The binder covered a patch of Archease, from Methanomicrobiaceae, where a helix lies beside the edge of a strand. The helix presents hydrophobic and aromatic side chains among several glutamates, and the strand offers both side chains and backbone groups.

The target sequence was: MPFSEQEHTADVLMHVCGATEKALFEESARALFSIMFPSSGEGNVSIRFSLTENDKNHMLHEFLSEILFYAEVECVALCRAEVIFTSSGLTAELFGEPFNREKHAGGTEVKGVSLSGMEITRTDEGWCTLVLFDV

The starting design, a 78-residue minibinder, was: SLERVRQLKRNIRYLIGQIREAIAASGKKTPEYDSILEALAAAERELDEPSDEELEAGALARIEGAFARKLDKVRAAN

All structures and effects on binding described here were inferred by computation, and none was observed in an experiment.

The starting binder used its second and third helices. From helix 2, S35 lay against target F49, I36 and A39 met target Y70, and E32 sat near the like charge of target E66. From helix 3, I63 and F67 covered target V73, with F67 also reaching target F69. Binder R62 formed a salt bridge with target E72, binder K70 with target E66, and binder K73 with target E62 and E66. Each round modified the incumbent, the best design so far, and was judged against it. All replacements were in the binder.

Round 1 tested A42->K + A66->V, which was predicted to be severely damaging. Both alanines had only grazed the target. The lysine on helix 2 made a salt bridge with target E74, the valine on helix 3 rested against target F69 and E72, and binder R69 gained a hydrogen bond to the backbone of target K111. These added contacts did not explain the loss.

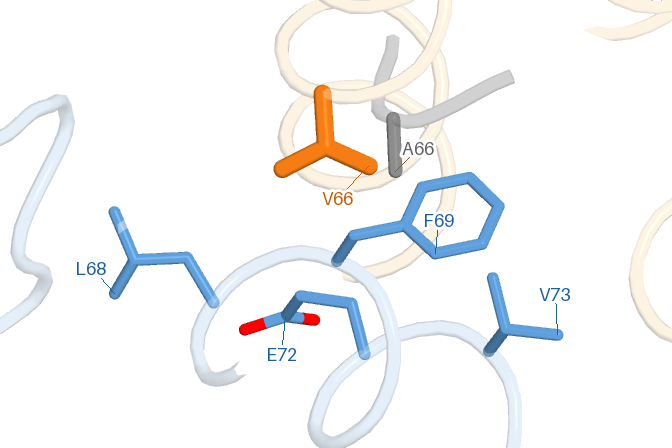
A66->V near target L68, F69, E72 and V73, with the old side chain in gray, the new one in orange and target residues in blue. Only one of the repeated predictions is pictured each time, with dashes for its possible hydrogen bonds; the description keeps to bonds found in a majority of the models.

In round 2, S35->A + K70->Q was predicted to be highly damaging. The serine had touched target F49, while the lysine had paired with target E66 and lain against target F69. The variant could not be placed reliably on the target. Removing the charge that complemented an acidic helix was a plausible cause, but the serine had lost its hydroxyl in the same step.

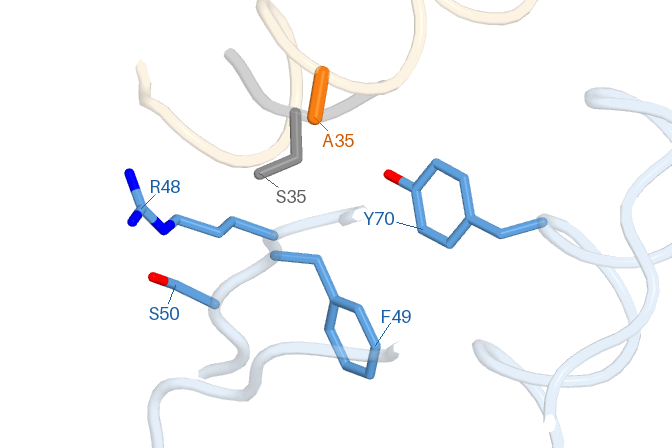
S35->A beside target R48, F49, S50 and Y70.

Round 3 brought F67->M + K73->S, predicted to be clearly advantageous. On helix 3, methionine kept the phenylalanine's contact with target V73 but not with F69, and serine gave up the lysine's salt bridges to target E62 and E66. On helix 2, E32 left the vicinity of target E66 and hydrogen-bonded to target T52, I36 reached target F69, and S35 loosened from target F49. Binder R69 also bonded to the backbone of target K111. Easing the repulsion between glutamates may have helped, though neither replacement could be credited alone. This variant became the incumbent.

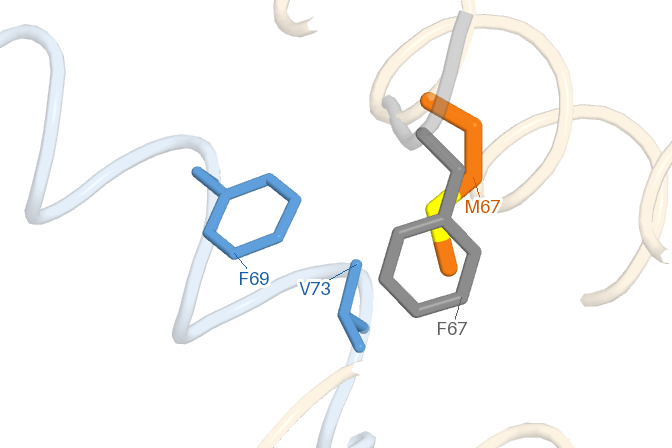
F67->M with target F69 and V73.

S35->A + R62->Q, in round 4, was predicted to be strongly damaging. Position 35 was only lightly engaged before and after. The arginine on helix 3 had formed a salt bridge with target E72, whereas glutamine retained just the contact with target E109. Binder R69 took up a bridge to E72, yet that did not rescue the design. The charge at 62 may have mattered, although the pair left this unresolved.

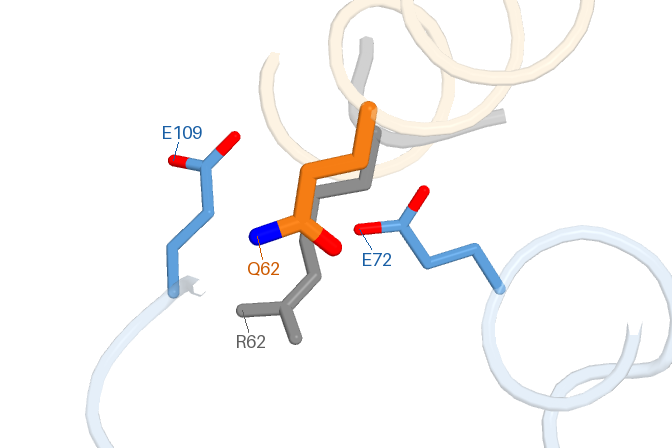
R62->Q next to target E72 and E109.

Round 5 made the single replacement E46->F, and it was predicted to be plainly advantageous. The glutamate on helix 2 had made no lasting contact, whereas phenylalanine lay across target E72 and V73. An aromatic ring can cover both a valine and the aliphatic stem of a glutamate, and the change also removed a negative charge facing an acidic surface. The binder settled into a somewhat different position. Its S35 regained target F49 and hydrogen-bonded to the backbone of target S50, its E32 traded target T52 for S88, and its I36 left target F69. F46 joined M67 and S73 in the incumbent.

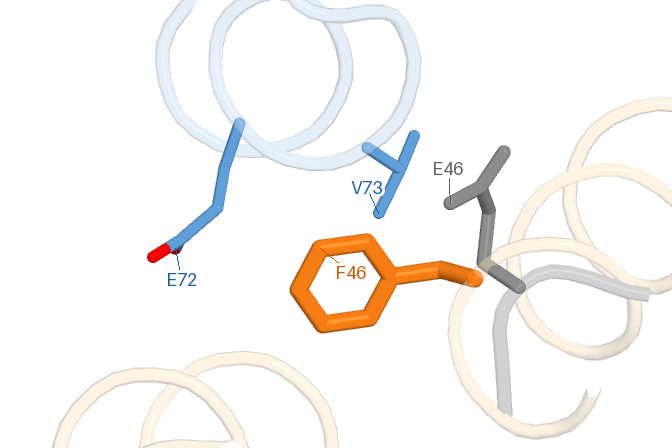
E46->F with target E72 and V73, the old binder superimposed on the new pose.

For A43->L + M67->W in round 6, the prediction was severely damaging. Both original residues had by now come to rest on target F69. Tryptophan reached target F69 and V73, but leucine held no stable contact, and the binder moved, detaching its E32 and S35 from contacts with target S50. Two larger side chains around the same ring may have been more than the space allowed.

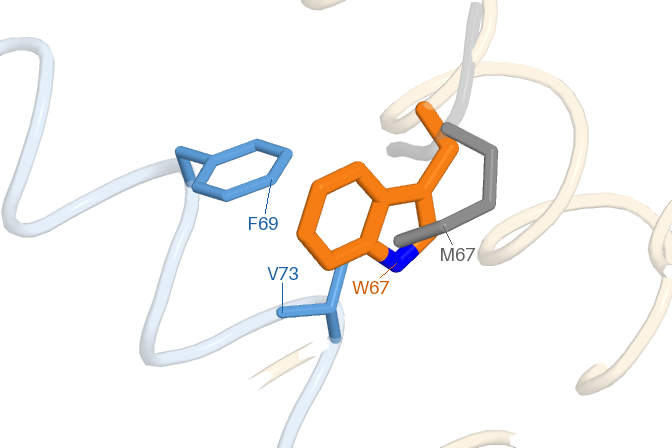
M67->W with target F69 and V73, the old binder superimposed on the new pose.

Round 7 combined E38->M + A42->V on helix 2 and was predicted to be very damaging. Both positions had merely brushed the target. The binder now docked in another way, with methionine against target C75, F99 and R101 and valine against target E72. The added hydrophobic surface may have encouraged this alternative arrangement without improving the fit.

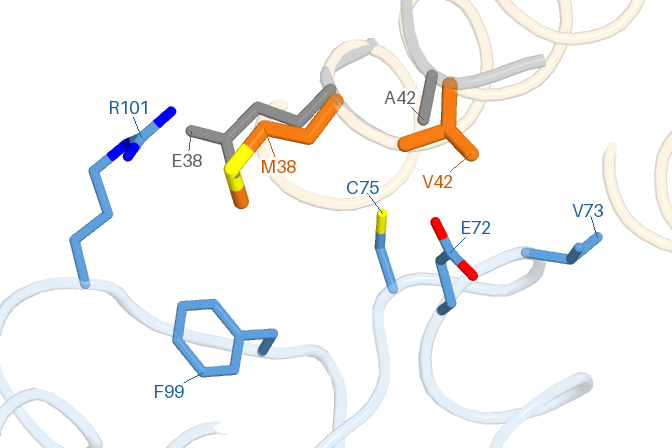
E38->M + A42->V with target E72, V73, C75, F99 and R101, the old binder superimposed on the new pose.

A43->V + I63->L followed in round 8 and was predicted to be heavily damaging. Leucine touched target V73 as isoleucine had, but position 43 moved from target F69 to V73. As the binder slid, its S35 lost target F49 and the backbone bond to target S50, bonding to target Y70 instead. Chemically modest changes had apparently been enough to pull helix 2 off the strand.

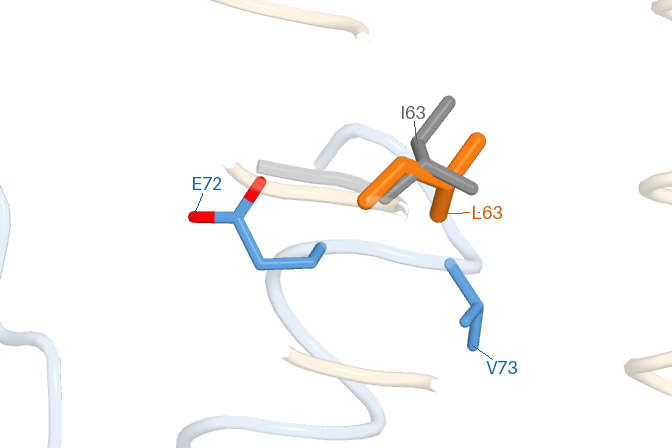
I63->L with target E72 and V73, the old binder superimposed on the new pose.

In round 9, A39->Q alone was predicted to be severely damaging. The alanine on helix 2 had sat against target F69, and with glutamine no dependable binding arrangement emerged. A long polar side chain probably had too little room where the helix approached the ring.

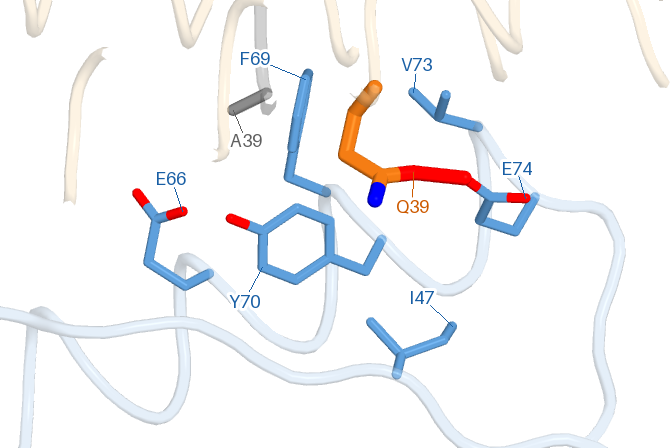
A39->Q among target I47, E66, F69, Y70, V73 and E74.

Round 10 paired P31->R + K70->I, with a strongly damaging predicted effect. Arginine, on helix 2, made firmer contact with target S50 than proline had. Isoleucine could not keep the lysine's salt bridge to target E66 and found no steady partner. As in round 2, the lost charge was a likely contributor but was not isolated.

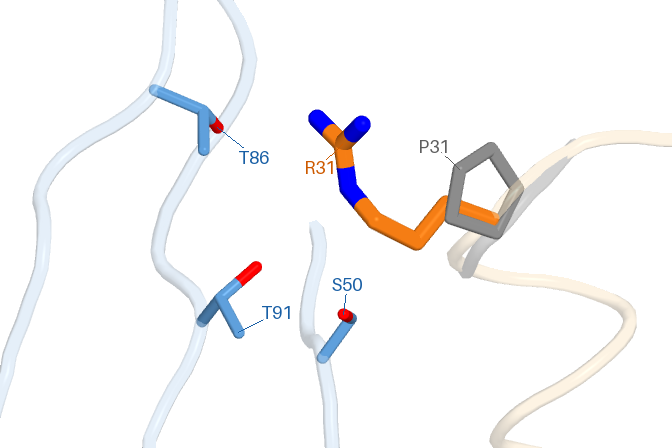
P31->R near target S50, T86 and T91.

The replacements of round 11, I63->M + K70->D, were predicted to be highly damaging. Isoleucine had covered target V73 and lysine had paired with target E66, but the variant yielded no trustworthy placement. Aspartate would have turned that attraction into repulsion, although the methionine might also have disturbed the fit.

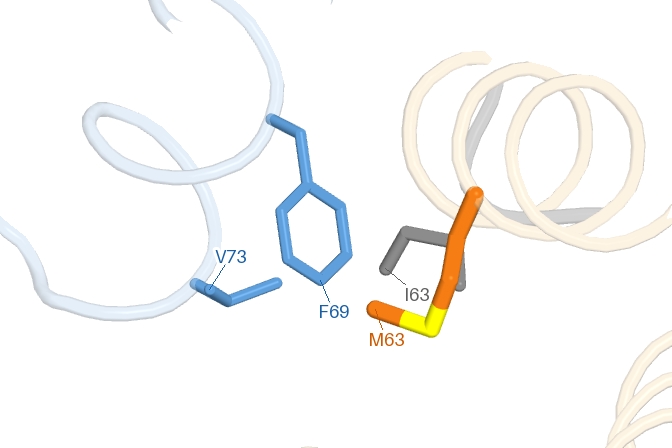
I63->M with target F69 and V73, the variant superimposed on the earlier design's pose.

Round 12 examined S35->T, which was predicted to be severely damaging. Serine had nestled against target F49 and S50 and hydrogen-bonded to the S50 backbone. With threonine, the position of the binder became uncertain. Since the hydroxyl was retained, the extra methyl group probably crowded the strand or strained the helix. Alanine had also fared badly here, though only in pairs and before this bond had formed.

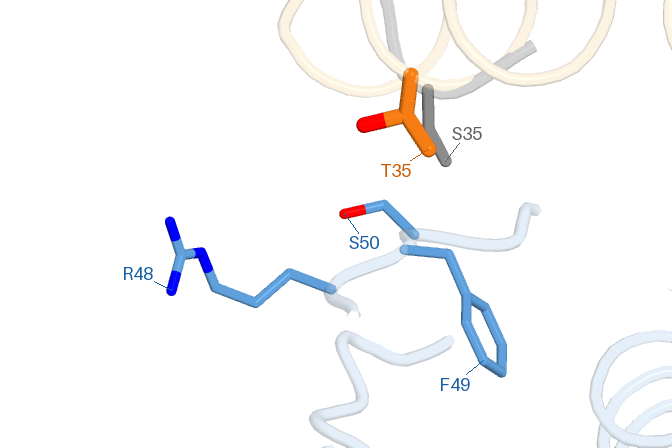
S35->T with target R48, F49 and S50, the variant superimposed on the earlier design's pose.

In round 13, A66->H + S73->K on helix 3 was predicted to be distinctly advantageous. Where alanine had only skimmed target F69, histidine lay against target S65, E66 and F69 and hydrogen-bonded to E66. Its ring, both flat and polar, seemed suited to this mixed surface in a way the valine of round 1 was not. The restored lysine replaced a disengaged serine, forming a salt bridge with target E62 and a hydrogen bond to the backbone of target T52. Binder E32 returned from target S88 to T52, albeit near the like charge of target E62. The credit could not be divided, and both replacements entered the incumbent.

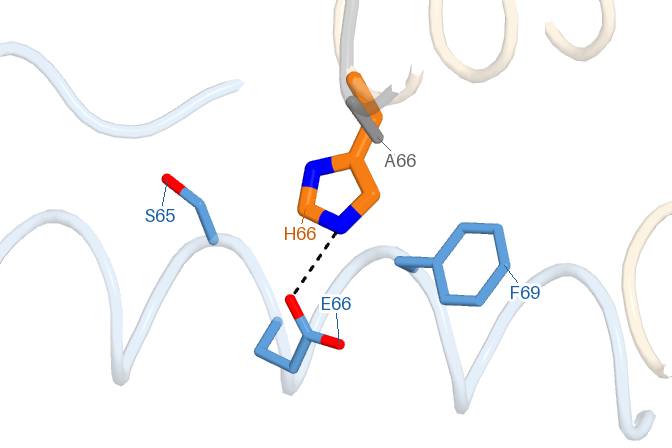
A66->H against target S65, E66 and F69.

A43->Y, tested alone in round 14, was predicted to be greatly damaging. Tyrosine met target V73 instead of F69 and displaced the binder, whose A39 moved from target F69 to Y70 and whose R45 lost a salt bridge with target E74. Together with the leucine and valine variants, this suggested that position 43 had room only for a very small side chain.

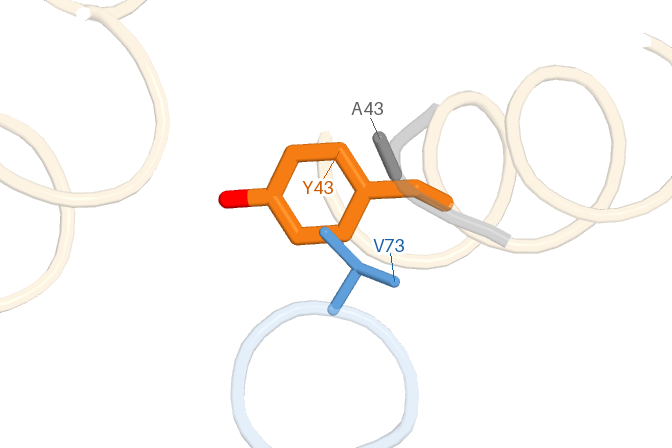
A43->Y with target V73, the old binder superimposed on the new pose.

Round 15 tried A39->S, predicted to be tolerated, with essentially no change. Serine rested on target F69 just as alanine had. Set beside the glutamine of round 9, this implied that size mattered more than polarity here. The incumbent kept its alanine.

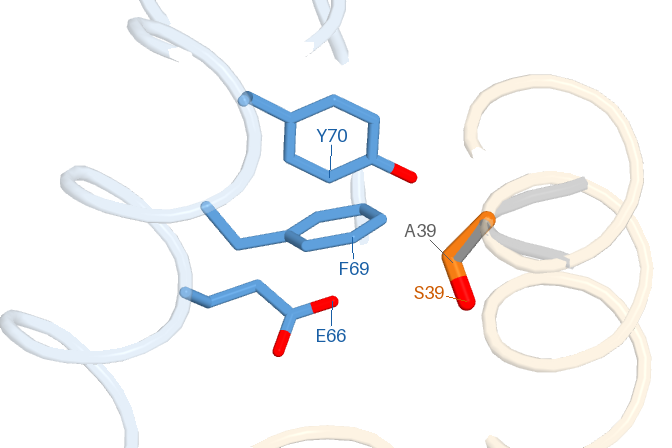
A39->S near target E66, F69 and Y70.

In round 16, I63->M on its own was predicted to be severely damaging. Methionine still touched target V73, but the binder repositioned. Its E32 lost side-chain contact with target T52 and approached target E66, while its I36 and A39 turned toward target Y70, much as in the starting design. The compact, branched isoleucine may have held the helices in register better than either methionine or leucine.

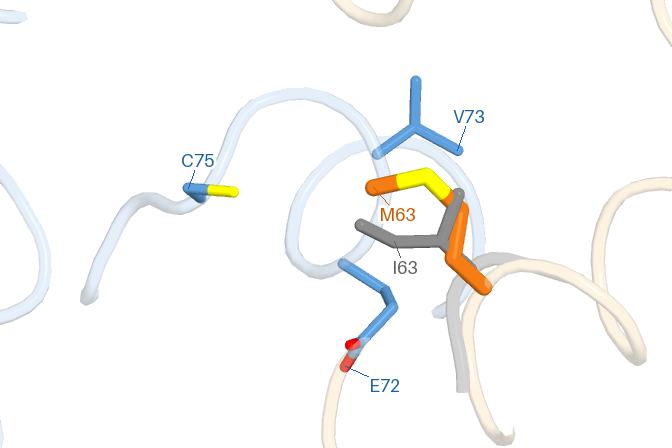
I63->M with target E72, V73 and C75, the old binder superimposed on the new pose.

The best design overall was the incumbent from round 13. It carried E46->F, A66->H and F67->M, with K73 back as it began. It was predicted to be far better than the starting design, and its interface was modelled with confidence.

Its sequence was: SLERVRQLKRNIRYLIGQIREAIAASGKKTPEYDSILEALAAAERFLDEPSDEELEAGALARIEGHMARKLDKVRAAN

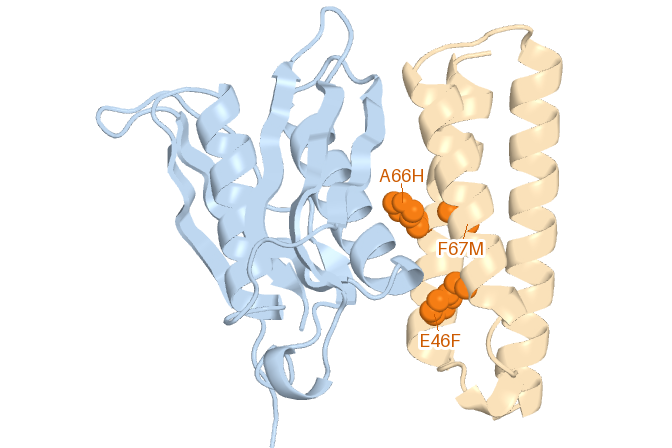
The whole final complex, with the target in pale blue, the binder in pale orange and side chains that differ from the start as orange spheres.

The predictions favored a binder that covered target F69 and V73 closely. Target F69 was best met by small residues at binder 39 (alanine or serine) and 43 (alanine), alongside H66 and M67, and target V73 by isoleucine at 63 and phenylalanine at 46. Along the target strand, serine at binder 35 bonded to the backbone of S50, and binder E32 engaged T52. The surrounding acids were matched by positive charges: binder R45 with target E74, R62 with target E72 and E109, K70 with target E66, and K73 with target E62. Evidence for the individual charges was indirect, and K73 had been removed once in an advantageous pair. The predictions argued against bulk at binder 39 or 43, against even conservative replacements at 35 or 63, and, less cleanly, against enlarging 42 or losing the charge at 62 or 70. Added contacts alone were a poor guide, particularly when they drew the binder away from its seat on the helix and strand.